The target is a DUF2188 domain-containing protein from Caulobacter.

Target sequence: MSDAAHCQRIEIAHVPDGWVVTEDGRLAGFFDSAETAYKRALAICGELFERGVPSRVYELPALA

Starting minibinder sequence: MKKKSEEIREIFEMAMKIIEKMAKYGDPEIGEEMLDKAVEAFENAENDPESIRKFLRMAIRFVNYAQELVEEKKEKEKEKQ

In silico complex, binder last:
């Protein structure tokens, strides 16, 4: 349990059927191109910043 | 200057807005340098898949760094109290 501010993880993963974006492990979008997935991740990051919520965007290794 | 797809242009514009907002809060001088670097990266991106992927990765690296500046600023403000 963290007693400090939680930093939300925005993750982008290339999967066999497309691209997955998650926010703290919860599905935030599924896309058929890298561009749309990155765009979604950036949108989430910007929205969290406007609310004063820290975040980090990560690209995960490709999944089988 | 090479033509860019509409989606890549939109991603660039989103990244620029995010960087500008975050970096101005954290460190305006570093923010200006980051914006200049982001423009250069967009200008240099080609329309081939590998170049596009490099651009996308750089955009999130810039945004992450801008967020680090914000967090560093918040930590310094806590230490003053």
């Amino acid at each position: 349990m963290s007693d400090a501010a939680h930093c939300q993880r925005i993750e982008i993963a290339h999967v066999p059927d497309g691209w997955v974006v998650t926010e703290d492990g919860r599905l935030a979008g599924f896309f058929d191109s890298a561009e749309t997935a990155y765009k979604r991740a950036l949108a989430i990051c910007g929205e969290l910043f406007e609310r004063g919520v820290p975040s980090r965007v990560y690209e995960l290794p490709a999944l089988a | 200057m090479k033509k860019k797809s509409e989606e890549i242009r939109e991603i660039f514009e989103m990244a620029m807005k995010i960087i500008e907002k975050m970096a101005k809060y954290g460190d305006p001088e570093i923010g200006e340098e980051m914006l200049d670097k982001a423009v250069e990266a967009f200008e240099n991106a080609e329309n081939d898949p590998e170049s596009i992927r490099k651009f996308l990765r750089m955009a999130i690296r810039f945004v992450n760094y801008a967020q680090e500046l914000v967090e560093e600023k918040k930590e310094k403000e806590k230490e003053k109290q």

All structures and effects on binding described here are computed, not measured.

## Candidate 1: L56V

With L56V in the binder, is predicted binding to the target tightened or loosened?

Result: Loosened, by the look of it, and by a lot. L56, on the binder's third helix, rests against the target's A34, E35 and Y38, whereas valine reaches only Y38. The shorter side chain probably leaves this patch underfilled. The starting design remains the best so far.

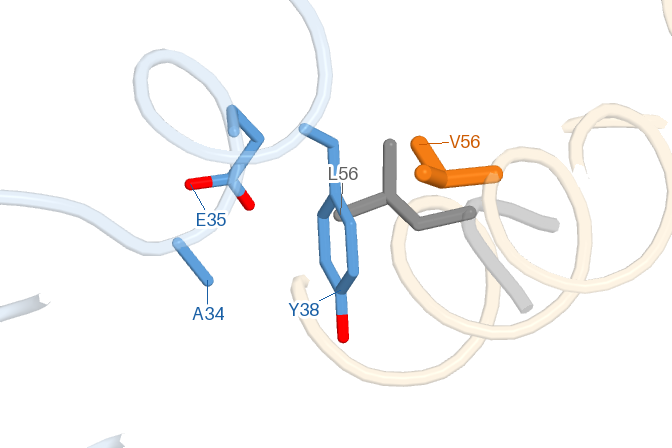
L56V beside target A34, E35 and Y38, with the old side chain in gray, the new one in orange and target residues in blue. Throughout, dashed lines are the polar contacts of just the one model drawn; only those that persist from model to model count as bonds in the text.

## Candidate 2: I11V/E71D

Suppose someone swaps in I11V/E71D. Is that an upgrade for predicted binding?

Result: Yes, an upgrade. On the binder's first helix, V11 keeps isoleucine's contact with target K39 but not with E35. On the third helix, D71 keeps the salt bridge to target R56 and leaves P54. Both side chains shrink while retaining their chemistry, but the contacts do not explain the gain or show which is responsible. Both mutations carry forward.

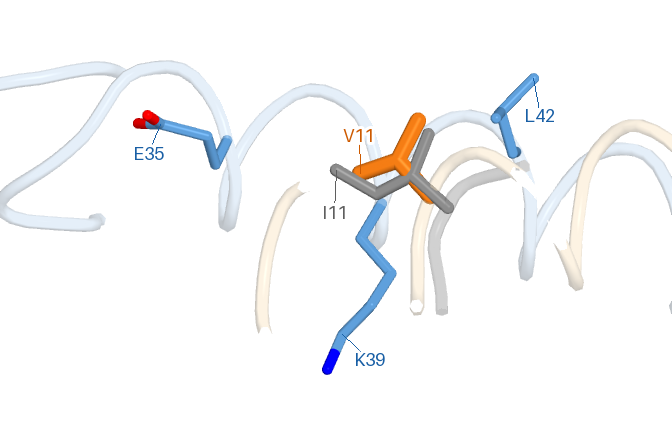
I11V with target E35, K39 and L42.

## Candidate 3: M22Q/I52T

After M22Q/I52T, is the binder predicted to attach better than the best design so far?

Result: No, it attaches less well. Position 22 on the first helix still touches target F49, and position 52 on the third still touches target E35. Both mutations replace a hydrophobic side chain with a polar one, which may be costlier to bury against the same partners. Neither is kept.

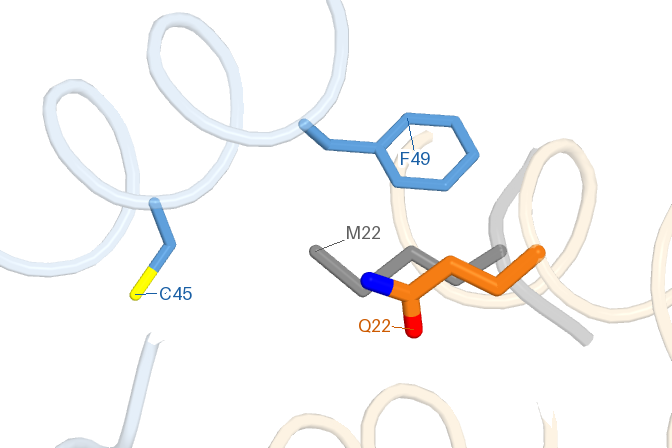
M22Q with target C45 and F49.

## Candidate 4: R53Y/I60Y

Could R53Y/I60Y cost the binder some of its grip on the target?

Result: Yes, the predicted grip loosens sharply. Both sit on the third helix. Y53 stays against target W19 and adds A34, but forfeits arginine's salt bridge to E59. Y60 keeps target Y38 and V57 and adds E59, while binder K4 picks up target E35. The lost charge pair or the bulk of a ring at 60 may outweigh these additions. The pair is dropped.

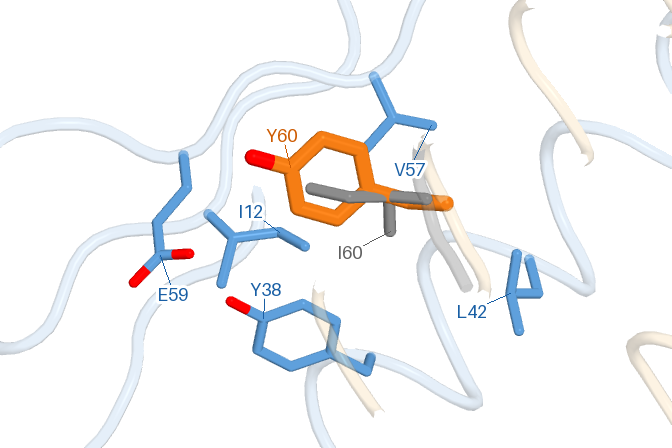
I60Y among target I12, Y38, L42, V57 and E59.

## Candidate 5: A38L

With A38L in the binder, does binding tighten or loosen?

Result: It tightens, according to the prediction. Position 38 lies on the binder's second helix and makes no lasting contact with the target as either residue. Elsewhere, binder Q67 loses contact with target R56, so the interface offers no clear explanation. Leucine might improve packing within the binder itself. A38L joins I11V/E71D in the best design so far.

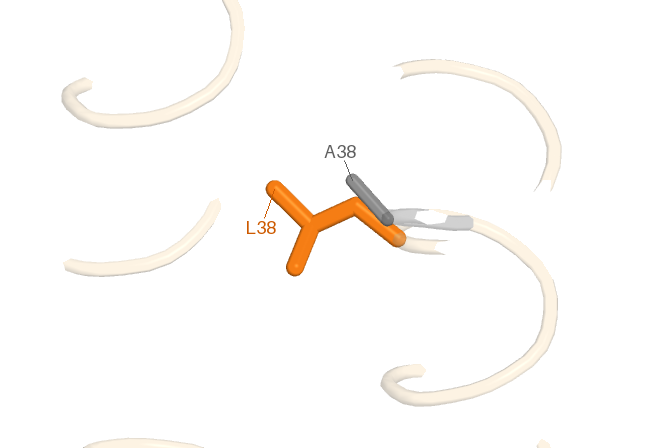
A38L, with no target residue near enough to be drawn.

## Candidate 6: V39K/E75A

Would swapping in V39K/E75A be an upgrade for predicted binding?

Result: No, more of a wash. Binder positions 39, on the second helix, and 75, on the third, have no consistent target partner before or after, which may be why the shift toward positive charge matters little. Binder N64 stops packing against target V57 at no evident cost. Neither mutation is kept.

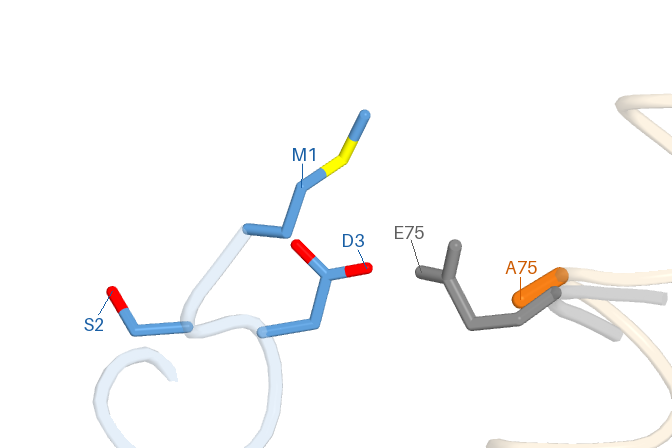
E75A with target M1, S2 and D3.

## Candidate 7: E10D

After E10D, is the binder expected to attach better than before?

Result: No, about as before. Glutamate and aspartate at this first-helix position both lie against target K39 and form a salt bridge with it, so the shorter acid apparently has enough reach. Binder N64 again loses its packing with target V57. The best design so far keeps E10.

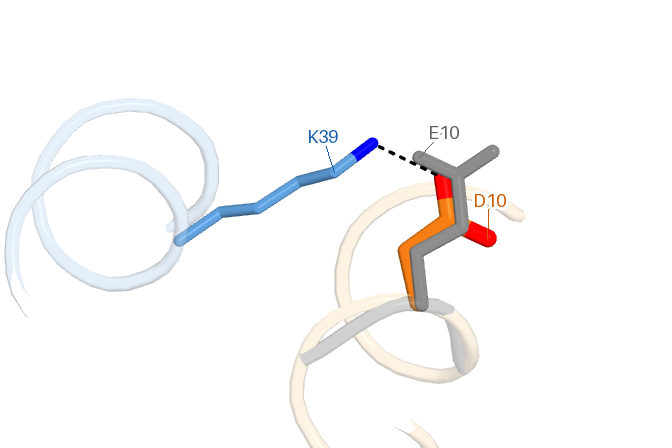
E10D beside target K39.

## Candidate 8: M14I/Y25R

Could M14I/Y25R weaken the binder's grip?

Result: No, the modelled grip stays about the same. On the first helix, I14 retains methionine's contacts with target L42 and A43 but loses K39. R25 reaches target F49, which tyrosine does not reliably touch, and binder V63 loses target C45. The changes may offset one another, or each may matter little. Neither mutation carries forward.

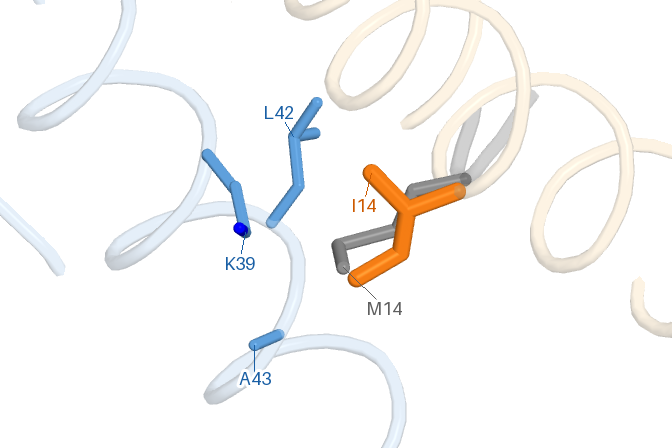
M14I with target K39, L42 and A43.

## Candidate 9: L56V/E68Y

With L56V/E68Y, is predicted binding tightened or loosened?

Result: Greatly loosened, it seems. Beforehand, on the third helix, L56 sits against target A34, E35 and Y38, and E68 only grazes target R56. The mutant cannot be placed reliably on the target, so its contacts are unknown. L56V is the likely cause, given its large effect alone, though E68Y could contribute. Both are discarded.

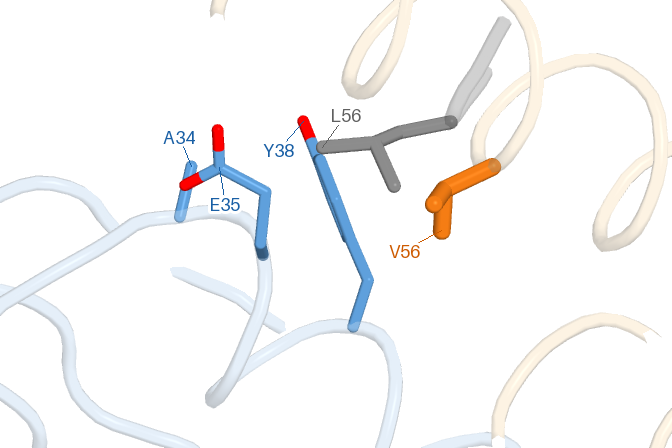
L56V with target A34, E35 and Y38.

## Candidate 10: R9K/Y25R

Suppose R9K/Y25R goes in. Is that an upgrade for binding?

Result: No, the prediction is a wash. On the first helix, position 9 stays positive and without a regular target partner, while R25 again gains contact with target F49. Binder V63, N64 and Q67 lose their packing with target C45, V57 and P54, respectively, perhaps cancelling any benefit. The best design so far is unchanged.

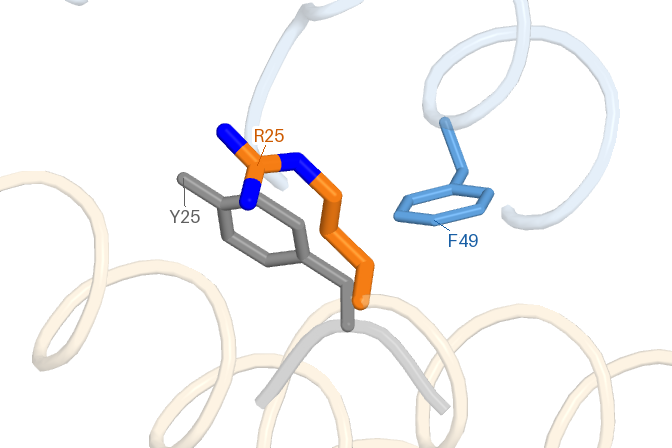
Y25R beside target F49.

## Candidate 11: K24E

Does the binder attach better after K24E?

Result: No, it is predicted to attach about as before. Neither lysine nor glutamate at this first-helix position engages the target consistently, which probably explains why reversing the charge is tolerated. Binder N64 loses its packing against target V57. The mutation is not retained.

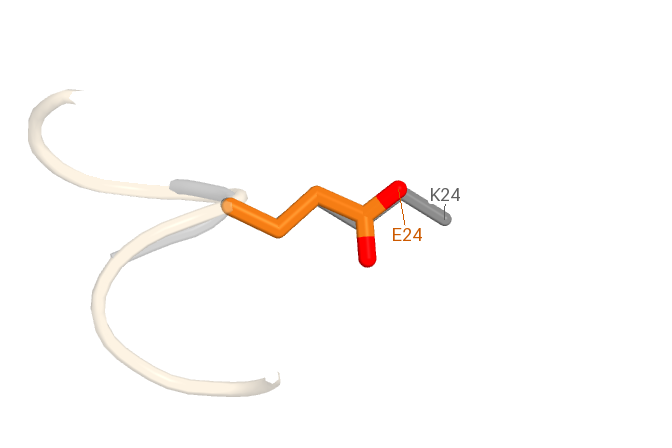
K24E, with no target residue close enough to show.

## Candidate 12: N47K/D71E

Could N47K/D71E cost the binder some grip?

Result: No, the computed grip holds about level. Binder position 47, in a loop, has no stable target contact either way. Restoring E71 regains target P54 but loses the salt bridge to R56. Elsewhere, binder K4 touches target E35, binder E7 pairs with target K39, and binder K2 brings a like charge near that same lysine. These mixed changes may balance out. N47 and D71 stay.

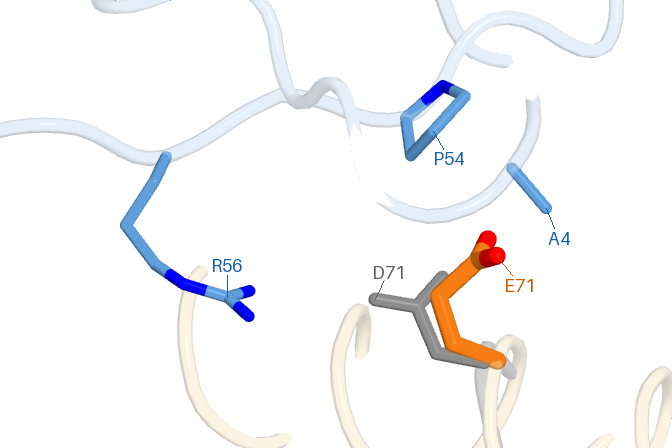
D71E with target A4, P54 and R56.

## Candidate 13: K78Y

With K78Y, is predicted binding tightened or loosened?

Result: Seemingly neither. Position 78 is near the end of the binder's third helix, where neither lysine nor tyrosine settles against the target. The aromatic ring apparently finds no surface to cover, and it is not kept.

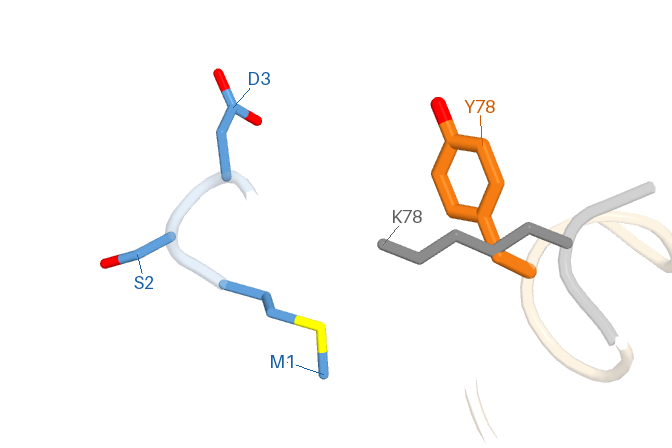
K78Y with target M1, S2 and D3.

## Candidate 14: K78N

Suppose someone swaps in K78N. Would predicted binding get an upgrade?

Result: No, another wash. Small, polar asparagine also lacks a lasting target contact. Charged, aromatic and neutral polar residues all fare alike here, suggesting that this position contributes little. The binder keeps K78.

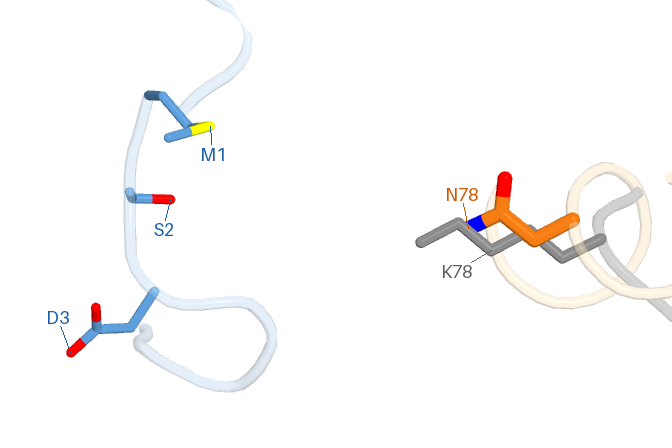
K78N with target M1, S2 and D3.

## Candidate 15: M14E/I18T

After M14E/I18T, is the binder predicted to attach better?

Result: No, much as before. On the first helix, E14 covers target K39, L42 and A43, just as methionine does. T18 trades isoleucine's packing against target L42 and G46 for a hydrogen bond to the L42 backbone and contact with C45. That bond, and an acid near target K39, may compensate for the lost hydrophobic surface. The pair is not carried forward.

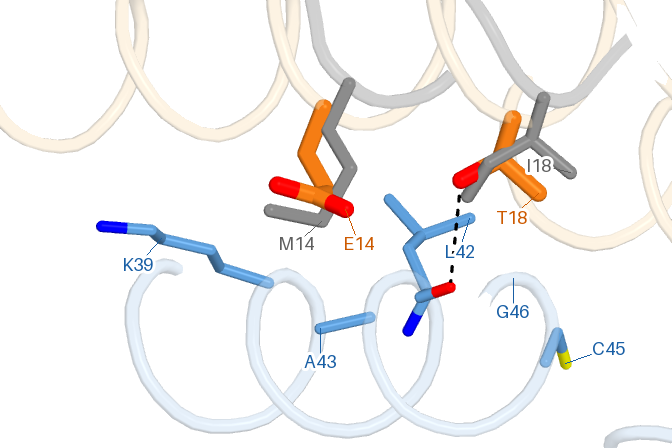
M14E/I18T with target K39, L42, A43, C45 and G46.

## Candidate 16: K21G/E68L

Could K21G/E68L cost the binder some of its hold on the target?

Result: Yes, the predicted hold loosens. K21, on the first helix, lies against target F49 and forms a salt bridge with E50. Glycine loses the bridge, only brushes F49 and tends to destabilize helices. On the third helix, L68 gives up a faint contact with target R56, while binder I60 gains target L42. K21G is the likelier cause, though it is not tested alone. Both mutations are dropped.

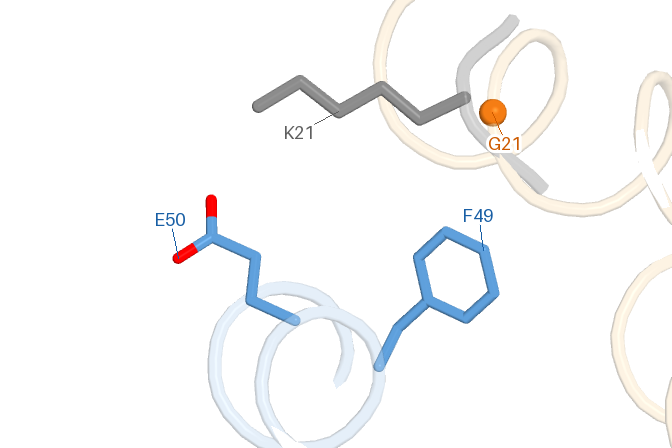
K21G with target F49 and E50.

## Candidate 17: Y25R/Q67R

With Y25R/Q67R, does modelled binding tighten or loosen?

Result: Neither, by the look of it. R25 on the first helix again reaches target F49. On the third, R67 keeps glutamine's contact with target P54, adds F49 and forms a hydrogen bond to the V53 backbone, while binder V63 loses target C45. The cost of ordering long, flexible side chains may absorb any gain. Neither mutation is kept.

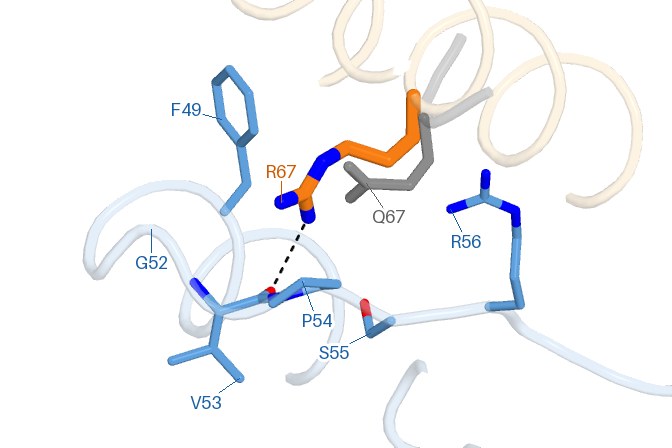
Q67R with target F49, V53, P54 and their neighbors.

## Which design comes out best?

Candidate 5, carrying I11V/A38L/E71D, is the best overall. It is predicted to bind better than the starting design, and its interface is modelled with confidence.

Final sequence: MKKKSEEIREVFEMAMKIIEKMAKYGDPEIGEEMLDKLVEAFENAENDPESIRKFLRMAIRFVNYAQELVDEKKEKEKEKQ

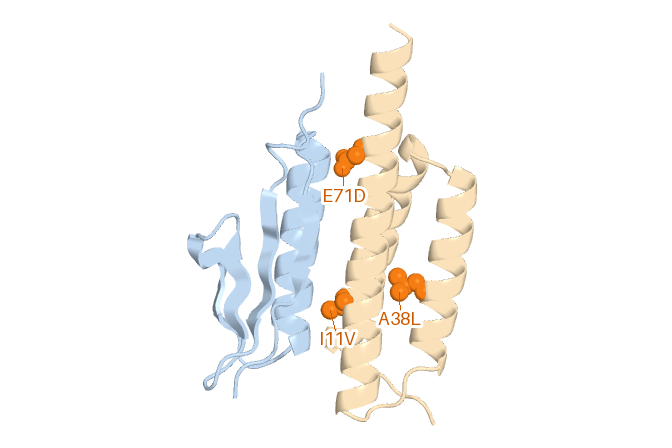
The final complex, with the target in pale blue, the binder in pale orange and the I11V/A38L/E71D side chains as orange spheres.

## What does this target want from a binder?

The predictions favor a largely hydrophobic face formed by the binder's first and third helices. The clearest preference is for leucine at 56, with the reach to cover target A34, E35 and Y38. Alongside it, binder I60 meets target Y38 and V57, binder V63 meets target L42 and C45, and binder M22 and V70 meet target F49. Binder V11 and I52 rest against target E35. Binder positions 14 and 18, over target L42, are more forgiving and accept a polar pair that stays in contact.

Around this face, the favored design offers complementary charges: an acid at 10 for target K39, lysine at 21 for target E50, arginine at 57 for target E59 and aspartate at 71 for target R56. Binder R53 lies against target W19, and binder N64 forms a hydrogen bond to the backbone of target V57. Away from the interface, leucine is favored over alanine at binder position 38.

The predictions argue most directly against shortening L56 to valine. From paired mutations, they also caution against tyrosines at 53 and 60, polar residues at 22 and 52, and probably glycine at 21. Adding arginines around target F49 or changing peripheral binder residues such as K24 and K78 brings no clear predicted gain.